# Side-chain replacements in a minibinder against a Bacillus cereus group cytoplasmic protein

The target was a cytoplasmic protein from the Bacillus cereus group, or possibly one domain of it.

Target sequence: MKLTAKGSFEEVNEIMGMVGENKILKPKNVILEPSEDGDAFTLEITFQGEEAENNDNLSDNSIRYAIKCYEDGEFKGYYMQFNTKGIDVVPMRELAVIEDKAIAEERIKTLTEIHKIRPNHTHHFEIEEF

Starting binder sequence: LKEKILKKLNKVEKEIKKAGFSKKVEKFLLKKAKKIRKEVNNSGFDDIYYDVLMLSLMVDDLYTAFLRYKRRANQ

A model of the two together, with the target as the first chain:
């Protein structure tokens, strides 16, 4: 089954959050493609439906990593990027893949160091394998 | 400091241009690079340690985004 949506980054992020709260449907593949002008995104989510239940995770044997972001003990999402206003996260780890564990570890080290300089909240970062 | 960040950003931009992406993906990634370059050039580096870490992280995040799209294109 596929879900397709188009909208701003924030709009598609809200849709991804609603899908992530759905415990019945498990995302298999997530594609976020920018529009030609860059103001909009097309979101496509392929789900592990009934036919994919017996073939979960076998189609890709590579280990993938994502950085879980916590703020004051609350899980905020998976690290996408840092900007001048803070950390941008996404609710689906498939959009935040880091292919090298060493890169993820270095990224966490930098994120931790930045937040020691400007401590607004208690930030915690964890690597998740999937 | 500034020159080191810009050299890294220039390298990432060259990789984006030669990767063979669709026009919309390439334009999106280069637009991100342009925004980062603007931030680097506009920074007074008033808090040198923080500004270097933050701006370097932005370039590293752009490279990670490049790798995500490159992997997607190869699949």
């Amino acid at each position: 089954m596929k879900l397709t949506a188009k909208g701003s980054f924030e709009e598609v992020n809200e849709i991804m959050g609603m899908v992530g709260e759905n415990k019945i449907l498990k995302p298999k593949n997530v594609i976020l493609e920018p529009s030609e002008d860059g103001d909009a995104f097309t979101l496509e989510i392929t789900f592990q439906g009934e036919e994919a239940e017996n073939n979960d995770n076998l189609s890709d044997n590579s280990i993938r990593y994502a950085i879980k972001c916590y703020e004051d003990g609350e899980f905020k999402g998976y690290y996408m990027q840092f900007n001048t206003k803070g950390i941008d996260v996404v609710p689906m780890r498939e959009l935040a893949v880091i292919e090298d564990k060493a890169i993820a570890e270095e990224r966490i080290k930098t994120l931790t160091e930045i937040h020691k300089i400007r401590p607004n909240h208690t930030h915690h970062f964890e690597i998740e394998e999937f | 400091l500034k020159e080191k960040i810009l050299k890294k950003l220039n390298k990432v931009e060259k990789e984006i241009k030669k990767a063979g992406f669709s026009k919309k993906v390439e334009k999106f990634l280069l637009k991100k690079a342009k925004k980062i370059r603007k931030e680097v050039n506009n920074s007074g580096f008033d808090d040198i340690y923080y500004d270097v870490l933050m701006l370097s992280l932005m370039v590293d995040d752009l490279y990670t985004a490049f790798l995500r799209y490159k992997r997607r294109a190869n699949q």

All structures and binding outcomes described here were predicted computationally rather than measured.

## 1. M58F+R68P

M58F+R68P scored far below the starting design, which remained the working design. In binder helix 3, Met58 had rested against target Asn83 and Thr84, while Arg68 had hydrogen-bonded to the target backbone at Ala96 and Val97. The variant could not be placed reliably. Proline lacks arginine's hydrogen-bond donors and disrupts helices, making it a likely cause, although the bulkier Phe58 may have contributed.

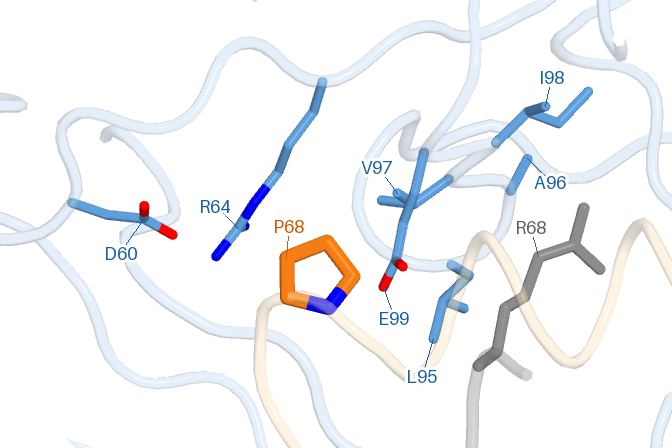
R68P laid onto the earlier pose, with the old side chain gray, the new one orange, and target residues including Ala96 and Val97 blue. Here and below, any dashes link polar atoms that lie close in one sampled model; only those that persist from model to model count as bonds in the text.

## 2. F28G+M54F

F28G+M54F was predicted to diminish binding and was dropped. Phe28, in binder helix 2, had packed against target Pro34 and Phe41, whereas glycine made no stable contact. In helix 3, Phe54 kept methionine's contacts with target Phe82 and Thr84 and added Asn83. Losing the ring at position 28 plausibly outweighed that addition.

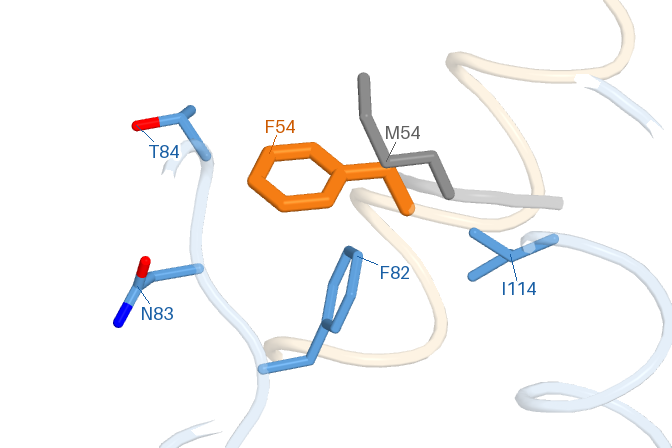
M54F beside target Phe82, Asn83 and Thr84.

## 3. R72Q

R72Q scored above the starting sequence and became the working design. Near the end of helix 3, glutamine preserved arginine's packing against target Ile31 and its hydrogen bond to the target Leu32 backbone. The benefit may have arisen elsewhere: binder Val25 met target Pro34, binder Arg68 bonded to the target Met80 backbone, and binder Gln75 bonded to target Asn29.

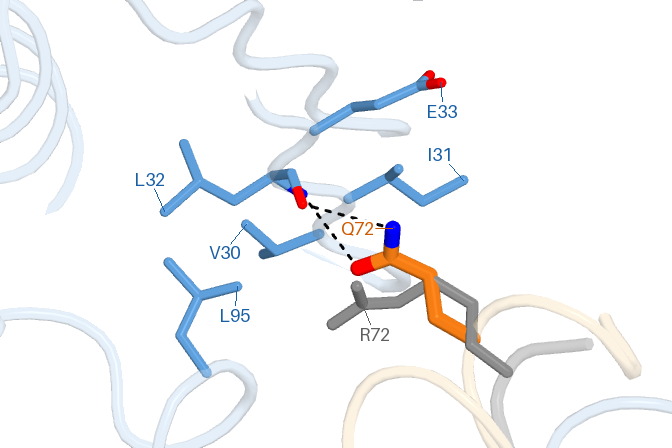
R72Q beside target Ile31 and Leu32.

## 4. Y50F+D60S

Y50F+D60S was inferior by the score and was not kept. In helix 3, Tyr50 had lain against target Ile114, Ile117 and Arg118; phenylalanine retained only the isoleucines. Binder Ser60 hydrogen-bonded to target Arg107, which aspartate had only grazed. Losing either the tyrosine hydroxyl or the negative charge near that arginine could explain the decline.

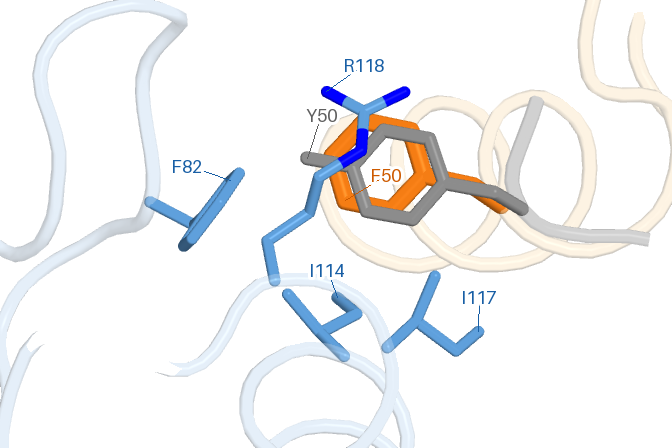
Y50F with target Ile114, Ile117 and Arg118.

## 5. M54K+R68K

M54K+R68K scored below the working design and was discarded. Binder Lys54 still touched target Phe82, but brought a charge to a hydrophobic surface. Binder Lys68 lost arginine's bonds to the target backbone at Met80, Ala96 and Val97, merely brushing Leu95. Arginine's broad guanidinium group can bridge several carbonyls, a role lysine probably could not fill.

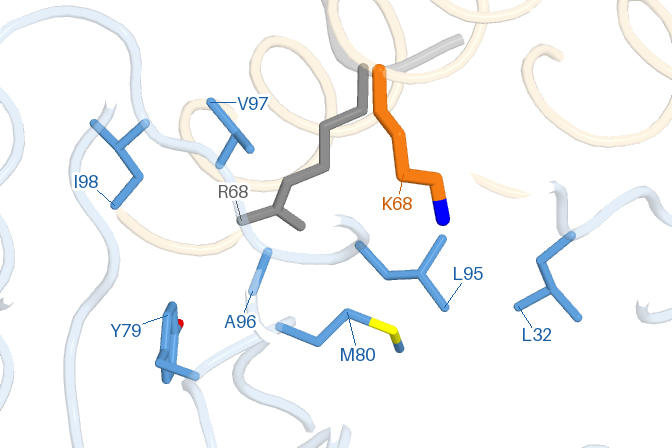
R68K among target Met80, Leu95, Ala96 and Val97.

## 6. L1E+Y49K

L1E+Y49K was predicted to boost binding, and both replacements were carried forward. Binder position 1 made no lasting target contact in either form. In helix 3, Lys49 exchanged tyrosine's hydrogen bond to target Glu113 for a salt bridge, while still leaning on target Ile117. Charge pairing was a plausible explanation, though Y49K was never tested alone.

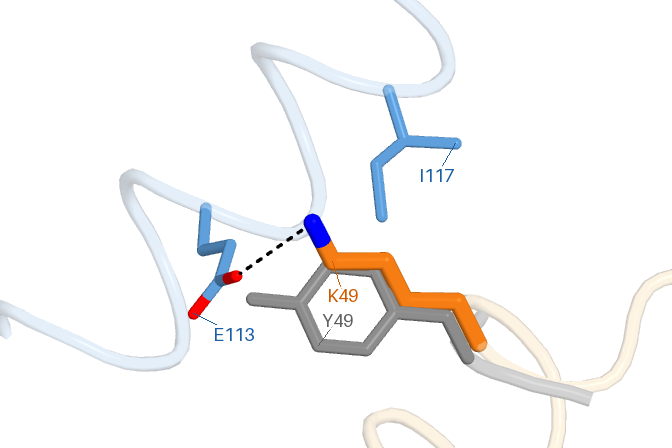
Y49K beside target Glu113 and Ile117.

## 7. A65E+F66M

A65E+F66M was superior by the score and became the working design. Neither helix 3 position had engaged the target consistently. Afterward, Glu65 only skimmed target Gln81, and Met66 still had no stable partner. Binder Thr64 gained packing against target Ile98, but the contacts did not clearly explain the improvement.

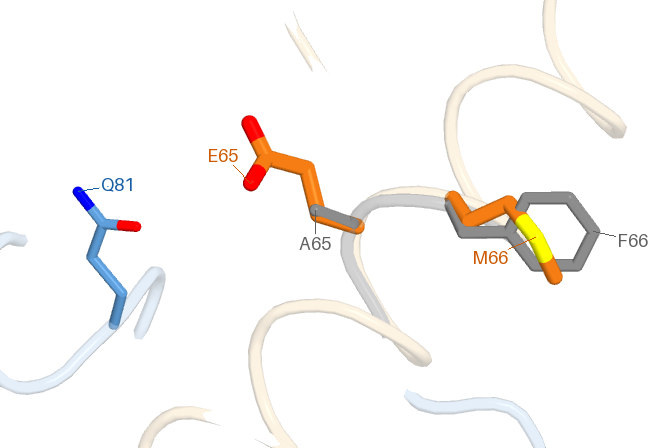
A65E+F66M with target Gln81.

## 8. A19E+Q72K

A19E+Q72K scored far below the working design and was dropped. Position 19, in helix 1, stayed out of the interface. Binder Lys72 kept the backbone bond to target Leu32 but lost the packing against target Ile31. Binder Val25 also parted from target Pro34, and binder Thr64 from target Ile98 and Glu99. New salt bridges elsewhere apparently did not compensate.

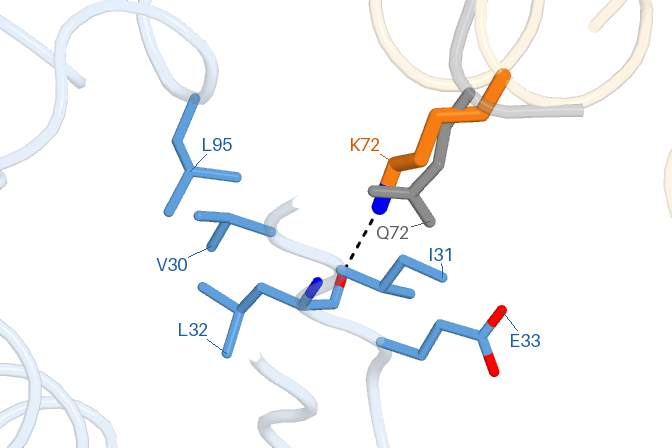
Q72K beside target Ile31 and Leu32.

## 9. S43N

S43N scored about level with the working design, so serine stayed. Neither side chain at this binder loop position held a target contact. A few contacts shifted elsewhere, but exchanging small polar residues outside the interface seemed to matter little.

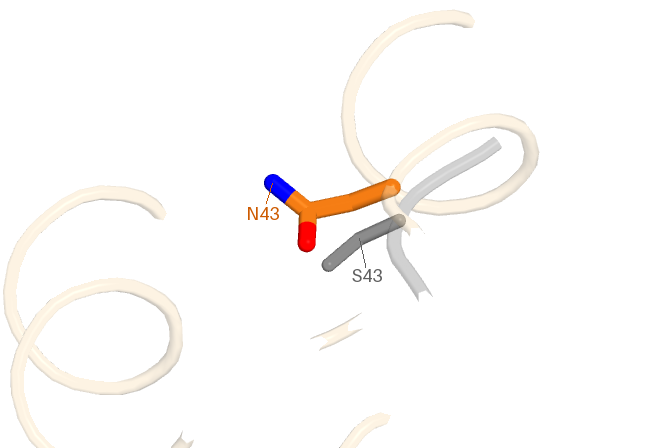
S43N, with no target residue near enough to draw.

## 10. Y50E

Y50E was predicted to diminish binding and was set aside. Glutamate kept contact with target Ile117 and formed a salt bridge with target Arg118, but binder Asp47 lost its own bridge to that arginine. Tyrosine's packing against target Ile114 also disappeared. The variant thus seemed to surrender a useful ring merely to swap one ion pair for another.

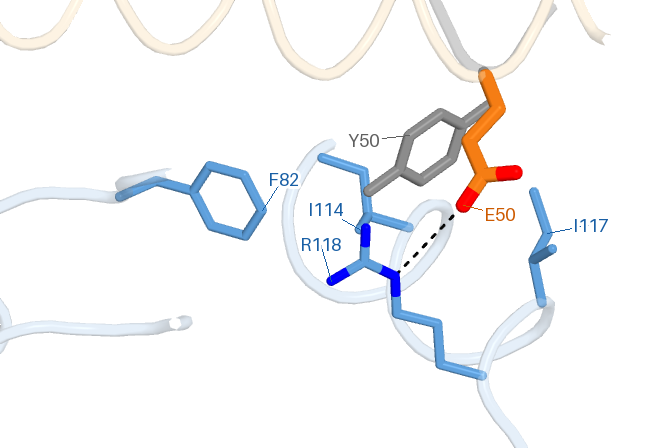
Y50E with target Ile114, Ile117 and Arg118.

## 11. D47E+Y50R

D47E+Y50R was greatly inferior by the score and was rejected. In the loop before helix 3, the longer Glu47 failed to keep aspartate's salt bridge with target Arg118. Binder Arg50 lost contact with target Ile114 and placed a positive charge near that same target arginine. Trading attraction for repulsion probably compounded the lost packing.

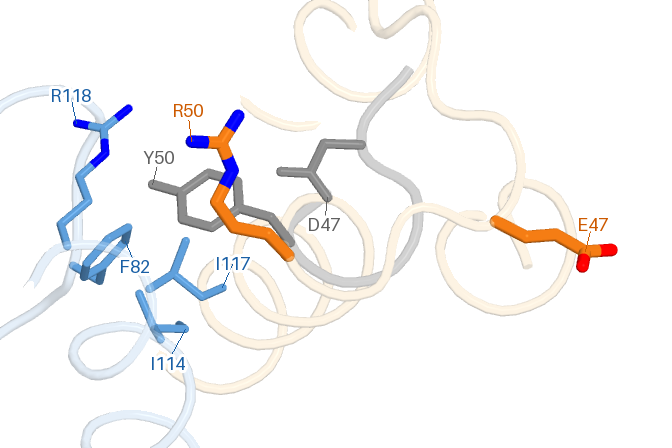
D47E+Y50R near target Ile114, Ile117 and Arg118.

## 12. K32M+R71M

K32M+R71M was predicted to diminish binding sharply and was not kept. In helix 2, Met32 lost lysine's hydrogen bond to target Gln81. In helix 3, Met71 lay against target Glu99, whereas arginine had contacted target Arg64. The binder also shifted position, suggesting that one or both basic side chains had helped orient it.

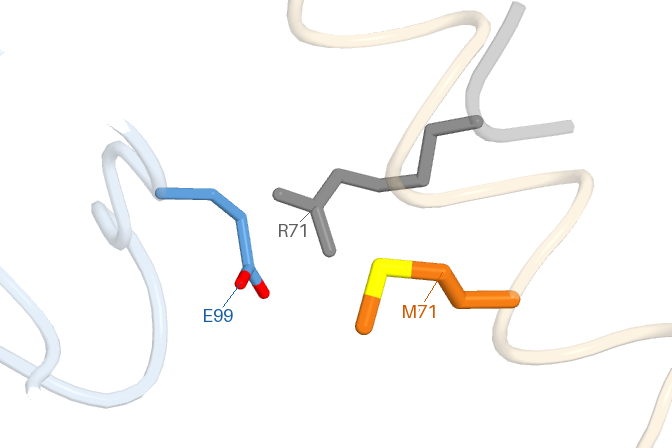
R71M near target Glu99, with the old binder laid onto the new pose.

## 13. K24H+Y69W

K24H+Y69W scored far below the working design and was discarded. In helix 2, His24 kept lysine's contact with target Glu36 and added packing and a backbone bond at Pro34. In helix 3, Trp69 extended tyrosine's contact with target Pro34 to Leu32 and Glu33. However, binder Thr64 lost target Ile98 and Glu99, and binder Gln75 lost target Asn29. Accommodating the new rings may have disturbed the wider fit.

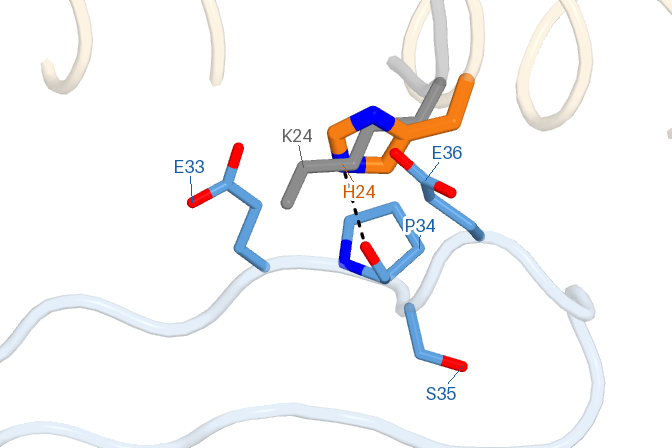
K24H beside target Pro34 and Glu36.

## 14. K31I+Y69Q

K31I+Y69Q was far inferior by the score and was dropped. In helix 2, Ile31 lost lysine's faint contact with target Asp37, while binder position 69 moved from target Pro34 to Ile31. Hydrogen bonds from binder Lys32, Asp61 and Thr64 to target Gln81, Phe82 and Glu99, respectively, disappeared. The tyrosine ring may have helped seat helix 3, though its effect was not isolated.

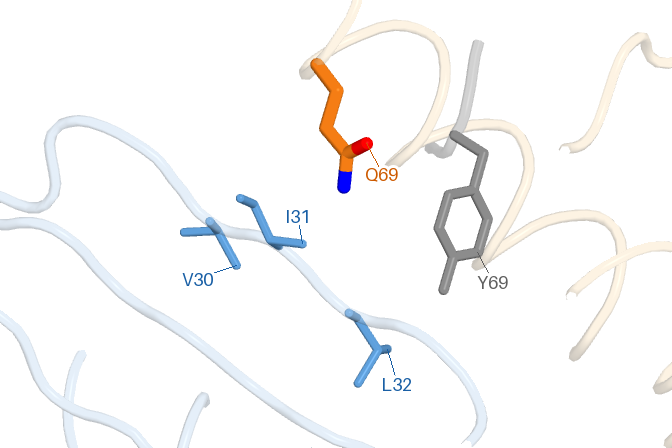
Y69Q near target Val30, Ile31 and Leu32, with the old binder laid onto the new pose.

## 15. L53I+T64N

L53I+T64N was predicted to diminish binding and was not adopted. In helix 3, Ile53 contacted target Glu113 and Ile114, as leucine had. Binder Thr64 had packed against target Ile98 and hydrogen-bonded to Glu99 and Arg107, whereas asparagine only grazed target Ile103 and Arg107. Threonine's combination of methyl and hydroxyl groups probably suited this partly hydrophobic, partly polar site.

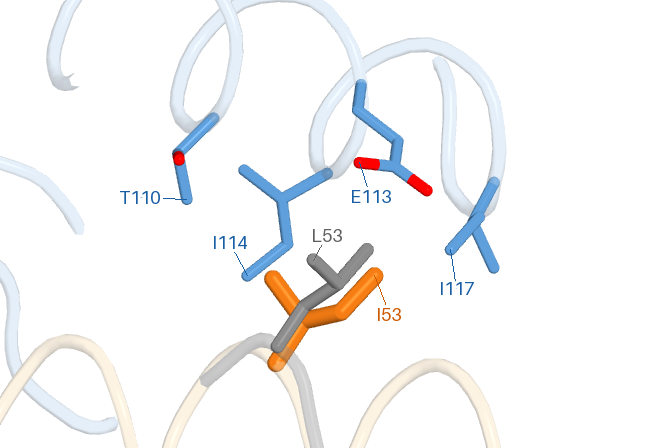
L53I beside target Glu113 and Ile114.

## 16. L53I+R71K

L53I+R71K scored below the working design and was set aside. Binder Ile53 again kept leucine's partners, but Lys71 scarcely reached target Arg64, and binder Thr64 lost target Ile98 and Glu99. The shorter lysine could have been responsible. So could isoleucine, which was shared with the previous variant and favors helices less than leucine does.

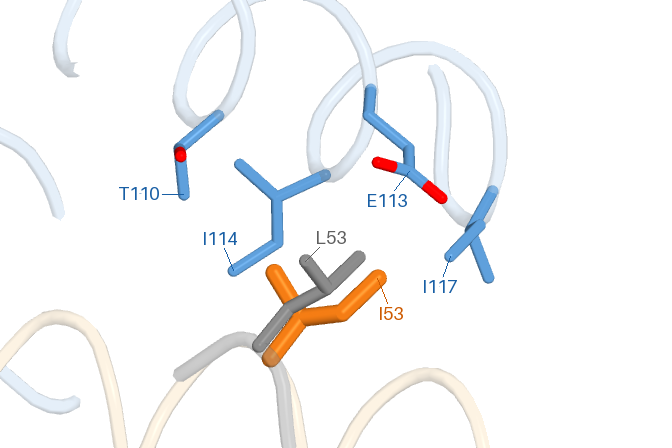
L53I among target Thr110, Glu113, Ile114 and Ile117.

## 17. F28Y+Q72K

F28Y+Q72K was inferior by the score and was not kept. Binder Tyr28 preserved the ring contacts with target Pro34 and Phe41. As in variant 8, binder Lys72 lost target Ile31, and binder Val25 and Thr64 gave up the same contacts. This repetition pointed toward lysine as a liability, although Q72K was never tested alone.

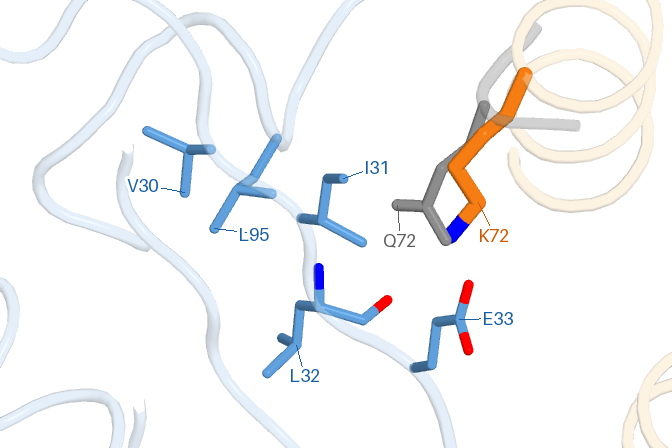
Q72K with target Val30, Ile31 and Leu32.

## The final design and what the predictions favor

The best design was variant 7, which carried L1E+Y49K+A65E+F66M+R72Q. It scored far above the start and had a confidently predicted interface.

Final sequence: EKEKILKKLNKVEKEIKKAGFSKKVEKFLLKKAKKIRKEVNNSGFDDIKYDVLMLSLMVDDLYTEMLRYKRQANQ

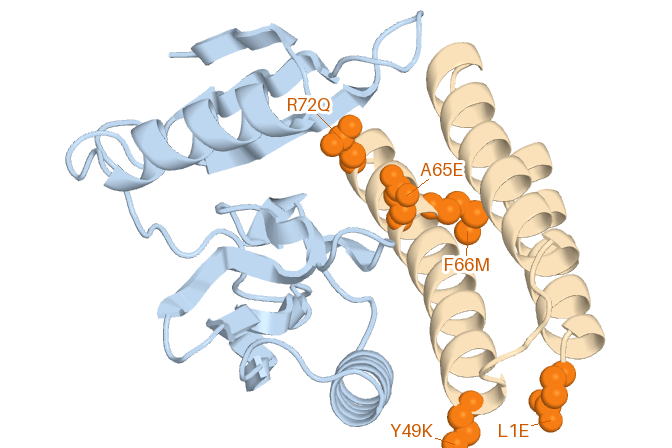
The final complex, with the target pale blue, the binder pale orange, and side chains that differ from the start as orange spheres.

The predictions favor an interface carried mainly by binder helix 3. Its Tyr50, Leu53, Met54, Leu57 and Met58 supply a largely hydrophobic face against the target surface around Phe82, Leu111, Ile114 and Ile117. Binder Phe28 and Tyr69 add aromatic packing at target Pro34.

The favored polar groups are specific. Binder Asp47 and Asp61 pair with target Arg118 and Arg107, respectively, and binder Lys32 bonds to target Gln81. The binder also appears best served by threonine at 64, arginine at 68 for backbone hydrogen bonds, arginine at 71, and neutral glutamine at 72. Lysine at 49 may help near target Glu113, although that salt bridge did not persist in the final model.

The predictions argue against proline within helix 3, glycine at binder position 28, a charged residue at 50, and lysine at 68 or 72. Most of these lessons came from paired replacements and remain inferences. Overall, the predictions favor preserving the existing network, since new contacts often failed to make up for those lost elsewhere.